# A helical minibinder for a Bacteriovoracales polyketide cyclase/dehydrase

A phenylalanine projects from a helix of the target and is ringed by side chains from the starting binder's first helix. It marks one end of a largely hydrophobic site on this Bacteriovoracales protein of the polyketide cyclase/dehydrase and lipid transport family. The 63-residue binder covers the site with two helices and a connecting loop.

Target sequence: MKSLVINTIVNAKVDEILNNFNADTMQEATPPFINLEVPRFDGNSVSDQTHLITSIFGHYQSWVIEVTQKKETSDGIIIRTEAIETPFPFIMWIHTYHIRAIENGQTKITDNIKYKTENFAFDLLIYPIIYFIMYYRKPILMDKYNKEINI

Starting binder: RRRRRRRRRRRRRRRREALKIFARLLDAMGPMMKAMGLDDEEFYYYYRLALKLLKKELRRVAR

This is the structural model for those sequences.
Amino acid sequence: MKSLVINTIVNAKVDEILNNFNADTMQEATPPFINLEVPRFDGNSVSDQTHLITSIFGHYQSWVIEVTQKKETSDGIIIRTEAIETPFPFIMWIHTYHIRAIENGQTKITDNIKYKTENFAFDLLIYPIIYFIMYYRKPILMDKYNKEINI
Amino acid sequence: RRRRRRRRRRRRRRRREALKIFARLLDAMGPMMKAMGLDDEEFYYYYRLALKLLKKELRRVAR
């Protein structure tokens, strides 16, 4: 099992980020070597499902992800999602979002990912790939939310 | 017997295809990582480890 954490700080309020927590934003933040389709997106309430089809160099992967926990905190929200269907080589995928107001009208978005594949070698091979996919989102999210404030 | 041989061949092909995809992804990431200014030492440690492990795994499945 491997885990990683990516933090992004944006100049937007928690509610604005939550209003854009949707399929369009997922597709917008996806690296160019991955094509992302979202055939189904129920929302971000517990038991809501998101269906994803990713295409990488002509190879397709199907994902079914379910919201398993939504917890409001004093300064934000925690949303936990778990894959109930994963493509080879994944057997476990847990993505937890922590969206928290911080000083100066900014919000910190924490992406926590835990995953497991069929063997340890694949766990290690995949780590830098997942890290980069999540890291790629940072400047895109910052451009999306900071542009509205800095005009 | 024949089922076991077919299952073994199918698993080997699936692994080989996955490793080729991983290789293409790791190669494609290199220029983009530098262009985006990714400088996390822990990340690069695992990136280099993945490249080494990839070579080892590709030799293993080519047998």

The complexes described here are computed models, and every binding outcome is a prediction drawn from them rather than a measurement.

That phenylalanine is target Phe122. Substitutions always refer to the binder, and each mutant is built on and compared with the template, the best design so far.

## Around Phe122 and the binder's loop

The first mutant combines p.Leu19Tyr and p.Ile21Thr in helix 1, where the old residues touch target Phe122 and His59, respectively. The predicted outcome for target engagement is essentially no change, and the template stays. Tyr19 keeps target Phe122 and adds Leu125, while Thr21 only grazes the surface, suggesting some freedom at both positions.

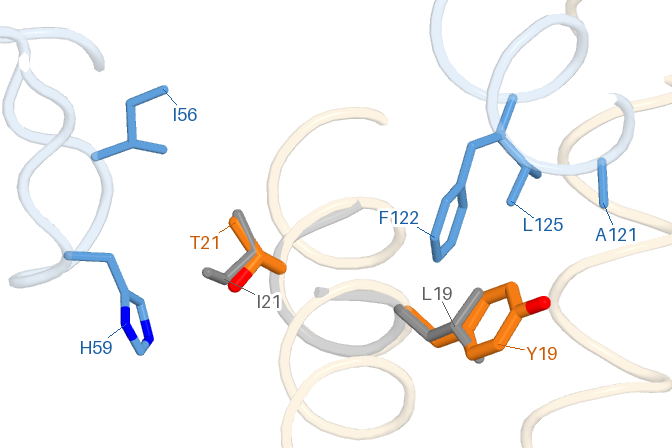
Substitutions p.Leu19Tyr and p.Ile21Thr, with old side chains gray, new ones orange, and target residues including His59, Phe122 and Leu125 blue. The close-ups each come from a single predicted structure, whose polar contacts are dashed; the discussion ignores those that don't recur across predictions.

Next come p.Ala18Leu, p.Leu26Phe, p.Asp40Pro and p.Leu54Lys. Ala18 sits against target Phe88 and Phe122, Leu26 against target Pro128 and Ile129, and Leu54 against target Leu125, while Asp40 hydrogen-bonds to target Tyr131. The computed verdict is greatly reduced binding. No reliable pose emerges, so crowding by the larger side chains and loss of the loop's hydrogen bond are only possibilities.

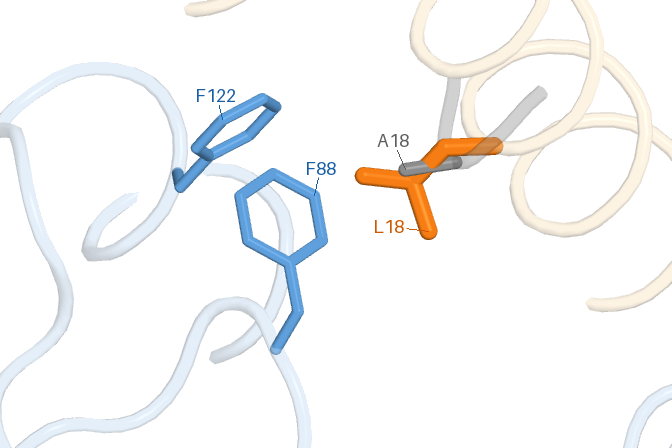
Substitution p.Ala18Leu beside target Phe88 and Phe122.

The pair p.Leu38Met and p.Leu53Ile alters a loop contact with target Tyr131 and Tyr135 and a helix 2 contact with target Leu124 and Leu125. With these, the modelled binder appears to bind about as tightly, and neither is kept. Those contacts persist and Met38 adds target Phe132, as befits exchanges between similarly sized hydrophobic residues.

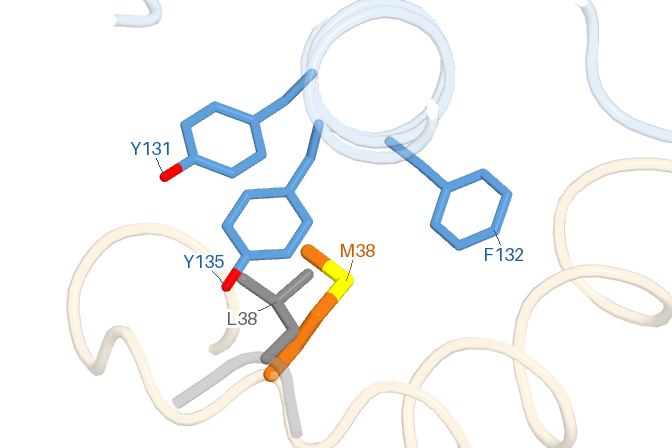
Substitution p.Leu38Met with target Tyr131, Phe132 and Tyr135.

## The helical face from Leu124 to Phe132

One mutant carries p.Phe22Ile, p.Met29Val, p.Tyr46Lys and p.Tyr47Leu. Phe22 nestles among target Pro89, Phe122, Leu125, Ile126 and Ile129, and Met29 spans target Phe33, Ile129 and Phe132. The tyrosines rest on target Tyr127 and Pro128. Predicted affinity falls far below the template's. The binder shifts, Ile22 and Lys46 find no lasting partner, and Val29 merely brushes target Phe132. Trimming several packing residues together probably unseats it, though no single substitution can be blamed.

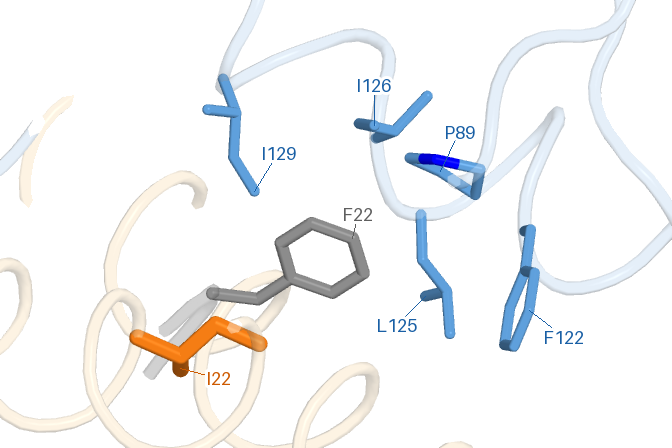
Substitution p.Phe22Ile with target Pro89, Phe122, Leu125, Ile126 and Ile129.

Substitutions p.Phe22Met and p.Tyr46Leu revisit the same hydrophobic cluster and the contact with target Tyr127. The expected outcome for engagement is a loss. Met22 retains its target neighbours except Pro89, Leu46 still meets target Tyr127, and binder Leu53 leaves target Leu124. These modest changes do not clearly explain the result.

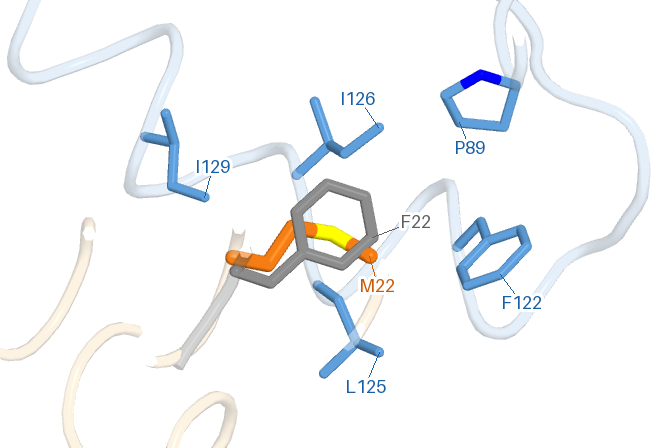
Substitution p.Phe22Met with target Pro89, Phe122, Leu125, Ile126 and Ile129.

Another mutant joins p.Arg14Leu, p.Arg15Val, p.Ala50Tyr and p.Leu53Tyr. Arg14 lies on target Phe88, while Arg15 touches target Phe122 and forms a salt bridge with Glu118. Ala50 faces target Leu125 and Pro128, and Leu53 faces target Leu124 and Leu125. The verdict is sharply reduced predicted binding, without a dependable pose. Valine cannot make the salt bridge, and tyrosine may be too large for the space alanine occupies.

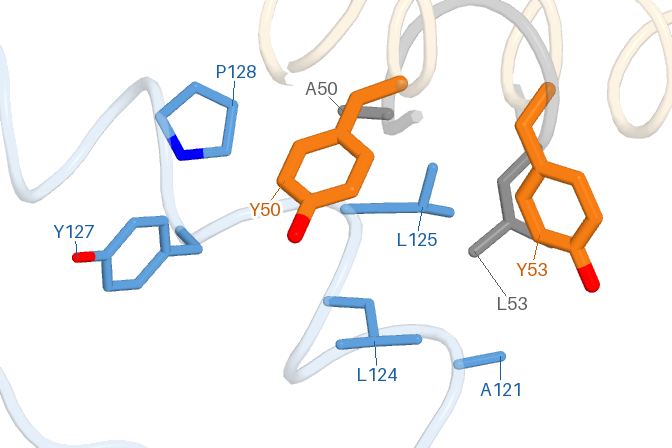
Substitutions p.Ala50Tyr and p.Leu53Tyr near target Leu124, Leu125 and Pro128.

With p.Arg14Phe and p.Phe43Leu, the residues replaced are the arginine on target Phe88 and a helix 2 ring lying on target Pro128 and Tyr131. In the model, the binder appears to bind far less tightly. Both new side chains keep those partners, but binder Leu26 and Tyr47 lose target Pro128, and binder Met36 loses target Pro139. The Phe43 ring may help seat its neighbours, although losing the arginine could also matter.

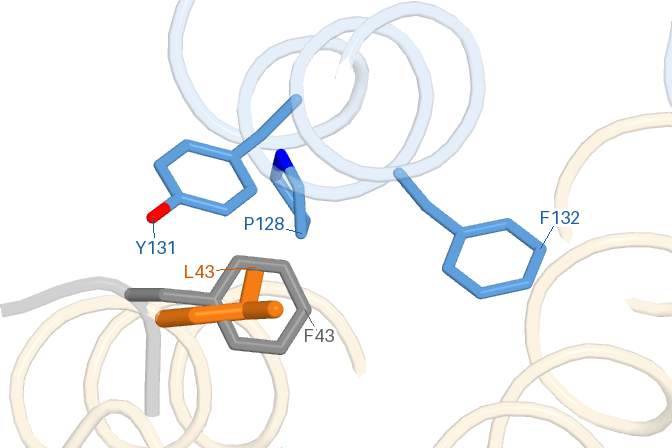
Substitution p.Phe43Leu with target Pro128, Tyr131 and Phe132.

## Between the target helix and the Phe33 and Phe57 loops

The set p.Leu25Glu, p.Leu26Val, p.Met33Ile and p.Leu38Val runs along helix 1 into the loop. Leu25 contacts target Phe33, Ile56, Phe57 and Ile129, and Leu26 contacts target Pro128 and Ile129. Binder Met33 covers target Phe132, and Leu38 covers target Tyr131 and Tyr135. Computed affinity drops steeply relative to the template. The binder cannot be placed with confidence. Burying a carboxylate among hydrophobic residues is one plausible cost, and β-branched residues may also weaken the helix.

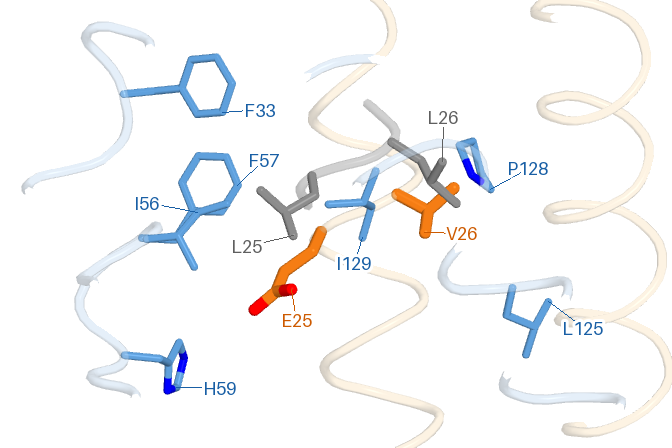
Substitutions p.Leu25Glu and p.Leu26Val with target Phe33, Ile56, Phe57, Pro128 and Ile129.

Substitutions p.Ala18Ile, p.Ile21Tyr, p.Leu38Tyr and p.Ala50Met enlarge side chains whose target partners include Phe88, His59, Tyr135 and Pro128, respectively. The predicted outcome for engagement is a large loss. There is no trustworthy pose to inspect, but the alanines may mark places where the helices must approach the target closely.

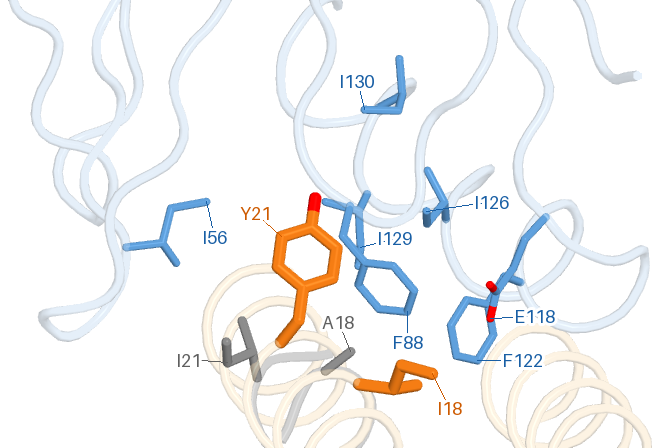
Substitutions p.Ile21Tyr and p.Ala18Ile, overlaid on the template's pose, with target Ile56, Phe88 and Phe122.

The following mutant has p.Ile21Thr, p.Met29Gln, p.Phe43Ile and p.Leu49Arg. Ile21 touches target His59, Met29 reaches between target Phe33 and Phe132, Phe43 lies on target Pro128 and Tyr131, and Leu49 skims target Leu124. The modelled verdict is much reduced binding, again with an uncertain pose. Since Thr21 is tolerated in the first mutant, likelier causes include the polar amide at position 29 and the missing ring at 43.

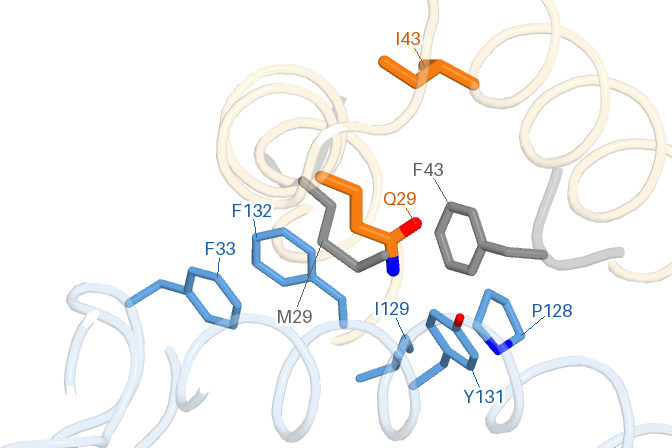
Substitutions p.Met29Gln and p.Phe43Ile, overlaid on the template's pose, with target Phe33, Pro128, Tyr131 and Phe132.

The pair p.Leu19Ala and p.Met33Phe changes residues resting on target Phe122 and Phe132, respectively. With them, the binder is predicted to bind less tightly. Ala19 has no stable contact, whereas the new phenylalanine still meets target Phe132, and binder Tyr46 gains a hydrogen bond to target Lys2. Lost packing at position 19 or added bulk at 33 may outweigh that bond.

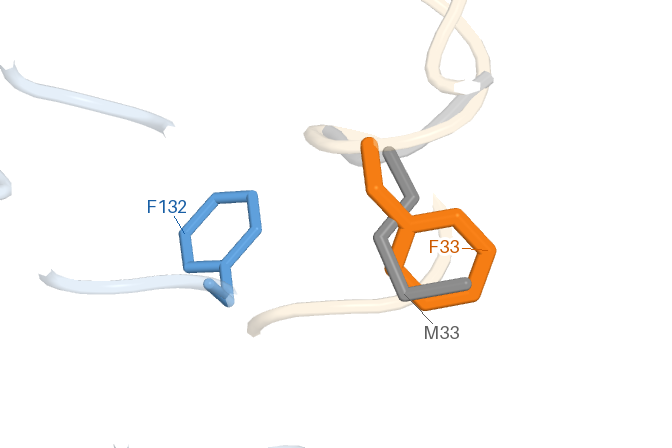
Substitution p.Met33Phe beside target Phe132.

Next are p.Phe22Tyr, p.Leu25Met, p.Tyr46Arg and p.Leu54Val, at residues whose target partners include Phe122, Phe57, Tyr127 and Leu125, respectively. Predicted affinity roughly matches that of the template, which stays. Tyr22 keeps most of its cluster, Met25 trades target Phe57 for Ile34, and Val54 holds target Leu125. Arg46 still lies on target Tyr127, though near the like charge of target Lys2. Broadly preserved packing probably explains the tolerance.

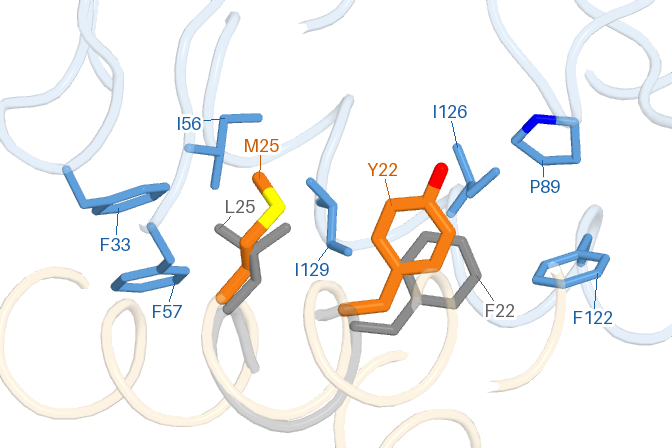
Substitutions p.Phe22Tyr and p.Leu25Met with target Phe33, Ile56, Phe57, Pro89 and Phe122.

Substitutions p.Ile21Thr and p.Arg24Gln affect contacts with target His59 and Phe57. The computed outcome for engagement is no real change, and neither is carried forward. Thr21 now meets target Ile56, and Gln24 stays on target Phe57. This edge seems to accept neutral polar side chains.

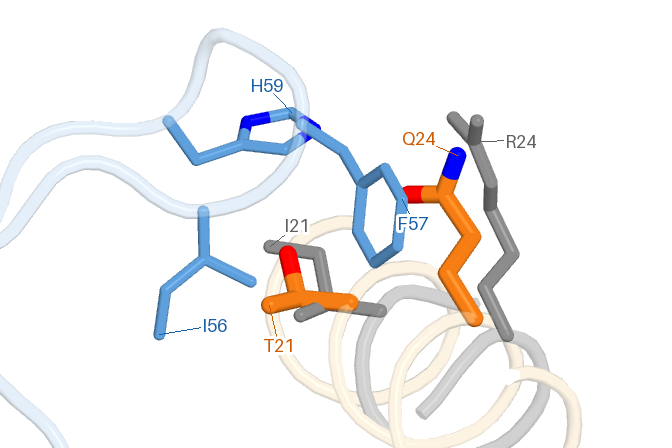
Substitutions p.Ile21Thr and p.Arg24Gln with target Ile56, Phe57 and His59.

In the mutant with p.Phe22Ile, p.Leu25Met, p.Met29Ile and p.Ala62Asp, the first three positions converge on target Ile129, while Ala62 makes no regular contact. The verdict is improved predicted binding, and all four substitutions enter the template. Ile22 packs against target Phe122, Leu125, Ile126 and Ile129, and Met25 against target Phe33, Ile56 and Ile129. Ile29 keeps target Phe33, Ile129 and Phe132, and Asp62 remains off the interface. The hydrophobic trio may fit better as a unit. Ile22 makes no lasting contact in the earlier mutant with Val29, Lys46 and Leu47, so its value seems to depend on its neighbours.

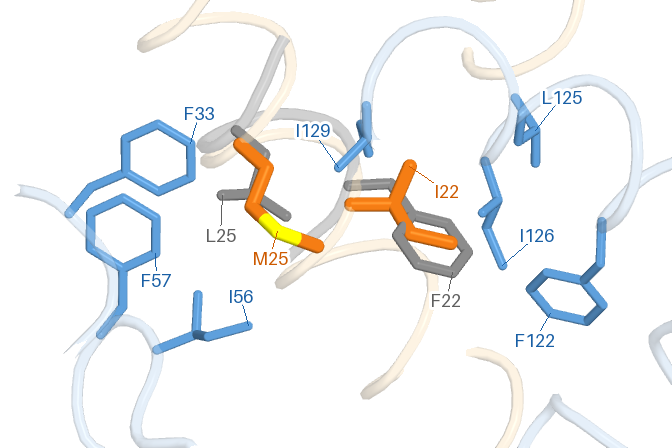
Substitutions p.Phe22Ile and p.Leu25Met with target Phe33, Ile56, Phe122, Leu125 and Ile129.

## The rim at Glu118 and Tyr127, and the adjoining core

The pair p.Arg15Asp and p.Met33Gly replaces an arginine that pairs with target Glu118 and lies on Phe88 and Phe122, and a methionine on target Phe132. With both, the modelled binder appears to bind more tightly, and this mutant becomes the template. Asp15 keeps target Phe122, while Gly33 hardly reaches target Phe132. Binder Arg14 takes over the salt bridge, and binder Glu42 gains packing and a hydrogen bond with target Tyr127. Some packing on target Pro128, Tyr131 and Tyr136 is lost. The new polar contacts may compensate, but the two substitutions' contributions cannot be separated.

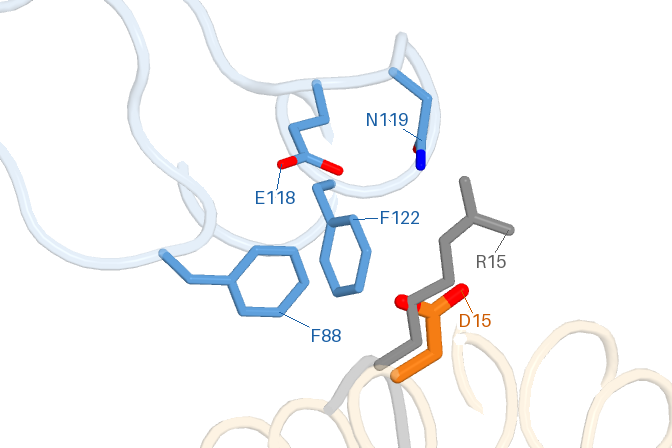
Substitution p.Arg15Asp with target Phe88, Glu118, Asn119 and Phe122.

On this template come p.Leu26Glu, p.Glu42Leu, p.Leu53Ile and p.Leu54His. Leu26 touches target Ile129, Glu42 bonds to target Tyr127, Leu53 covers target Ala121, Leu124 and Leu125, and Leu54 grazes target Leu125. Expected affinity decreases greatly relative to the template, and no pose is convincing. Ile53 is tolerated in an earlier mutant, so a charge beside target Ile129 and the lost hydrogen bond are more plausible causes.

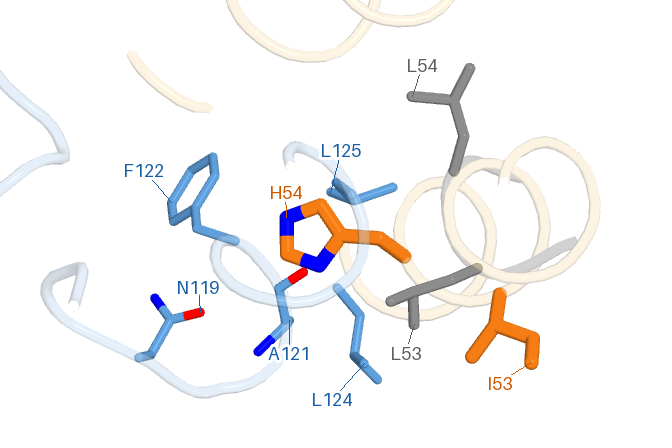
Substitutions p.Leu54His and p.Leu53Ile, overlaid on the template's pose, with target Ala121, Leu124 and Leu125.

Another mutant combines p.Ile21Arg, p.Met25Tyr, p.Glu42Met and p.Glu57Val. Ile21 meets target His59, and Met25 lies among target Phe33, Ile56, Phe57 and Ile129. Glu42 engages target Tyr127 and Tyr131, and binder Glu57 touches target Ala121. The predicted outcome for engagement is a loss. Arg21 adds a hydrogen bond to target His59, but Tyr25 loses target Phe33, Met42 disengages and Val57 scarcely reaches the surface. Together these losses probably outweigh the new bond.

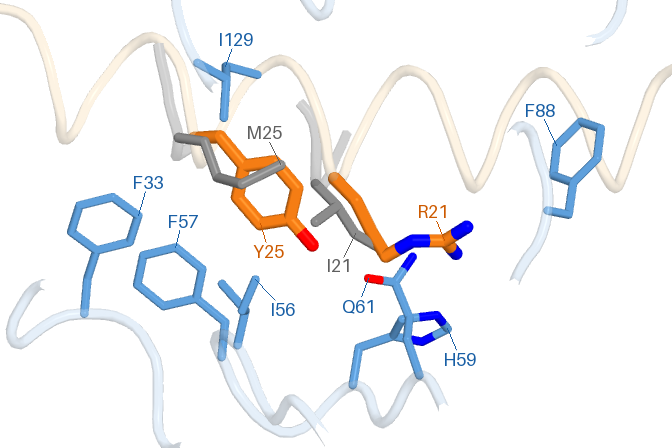
Substitutions p.Met25Tyr and p.Ile21Arg with target Phe33, Ile56, Phe57, His59 and Ile129.

The set p.Leu19His, p.Ile22Val, p.Met25Phe and p.Leu53Met alters two residues on target Phe122, the methionine between target Phe33 and Ile129, and the leucine over target Leu124 and Leu125. The computed verdict is strongly reduced binding. Without a credible pose, underfilling at position 22 and crowding at 25 remain conjectures.

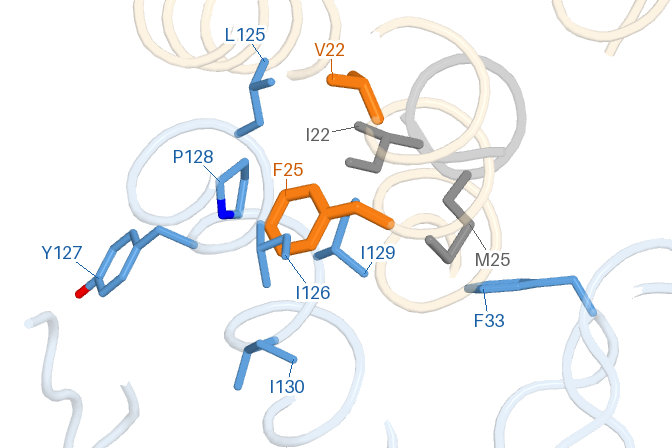
Substitutions p.Met25Phe and p.Ile22Val, overlaid on the template's pose, with target Phe33, Leu125, Ile126 and Ile129.

## The whole interface

The best design carries p.Arg15Asp, p.Phe22Ile, p.Leu25Met, p.Met29Ile, p.Met33Gly and p.Ala62Asp. It is predicted to bind far better than the starting binder, and its interface is modelled with confidence.

Final binder: RRRRRRRRRRRRRRDREALKIIARMLDAIGPMGKAMGLDDEEFYYYYRLALKLLKKELRRVDR

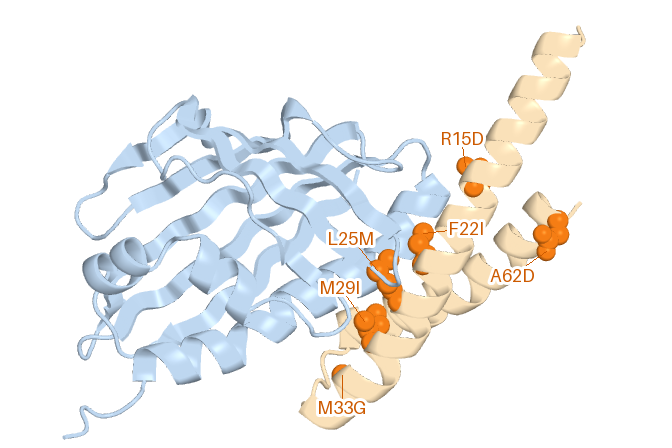
The final complex, with the target pale blue, the binder pale orange and side chains that differ from the start as orange spheres.

The predictions favor a continuous hydrophobic stripe on helix 1, with binder Ile22, Met25, Leu26 and Ile29 covering target Phe122, Leu125, Ile129, Phe33 and Phe132. On helix 2 they favor aromatic Phe43, Tyr46 and Tyr47 over target Tyr127, Pro128 and Tyr131, and leucine or isoleucine at position 53. Alanine suits the close approaches at binder positions 18 and 50. Polar contacts belong at the rim, where binder Arg14, Asp40, Glu42 and Tyr46 pair with target Glu118, Tyr131, Tyr127 and Lys2, respectively. Binder positions 21 and 24 accept neutral polar residues, 19 accepts leucine or tyrosine, and 33 can do without a side chain.

Every mutant carries several substitutions, so the cautions are inferences. The predictions disfavor enlarging binder positions 18 and 50, placing charged or strongly polar groups at 25, 26 or 29, putting an aromatic ring at 25, removing the ring at 43, and shrinking several core side chains at once.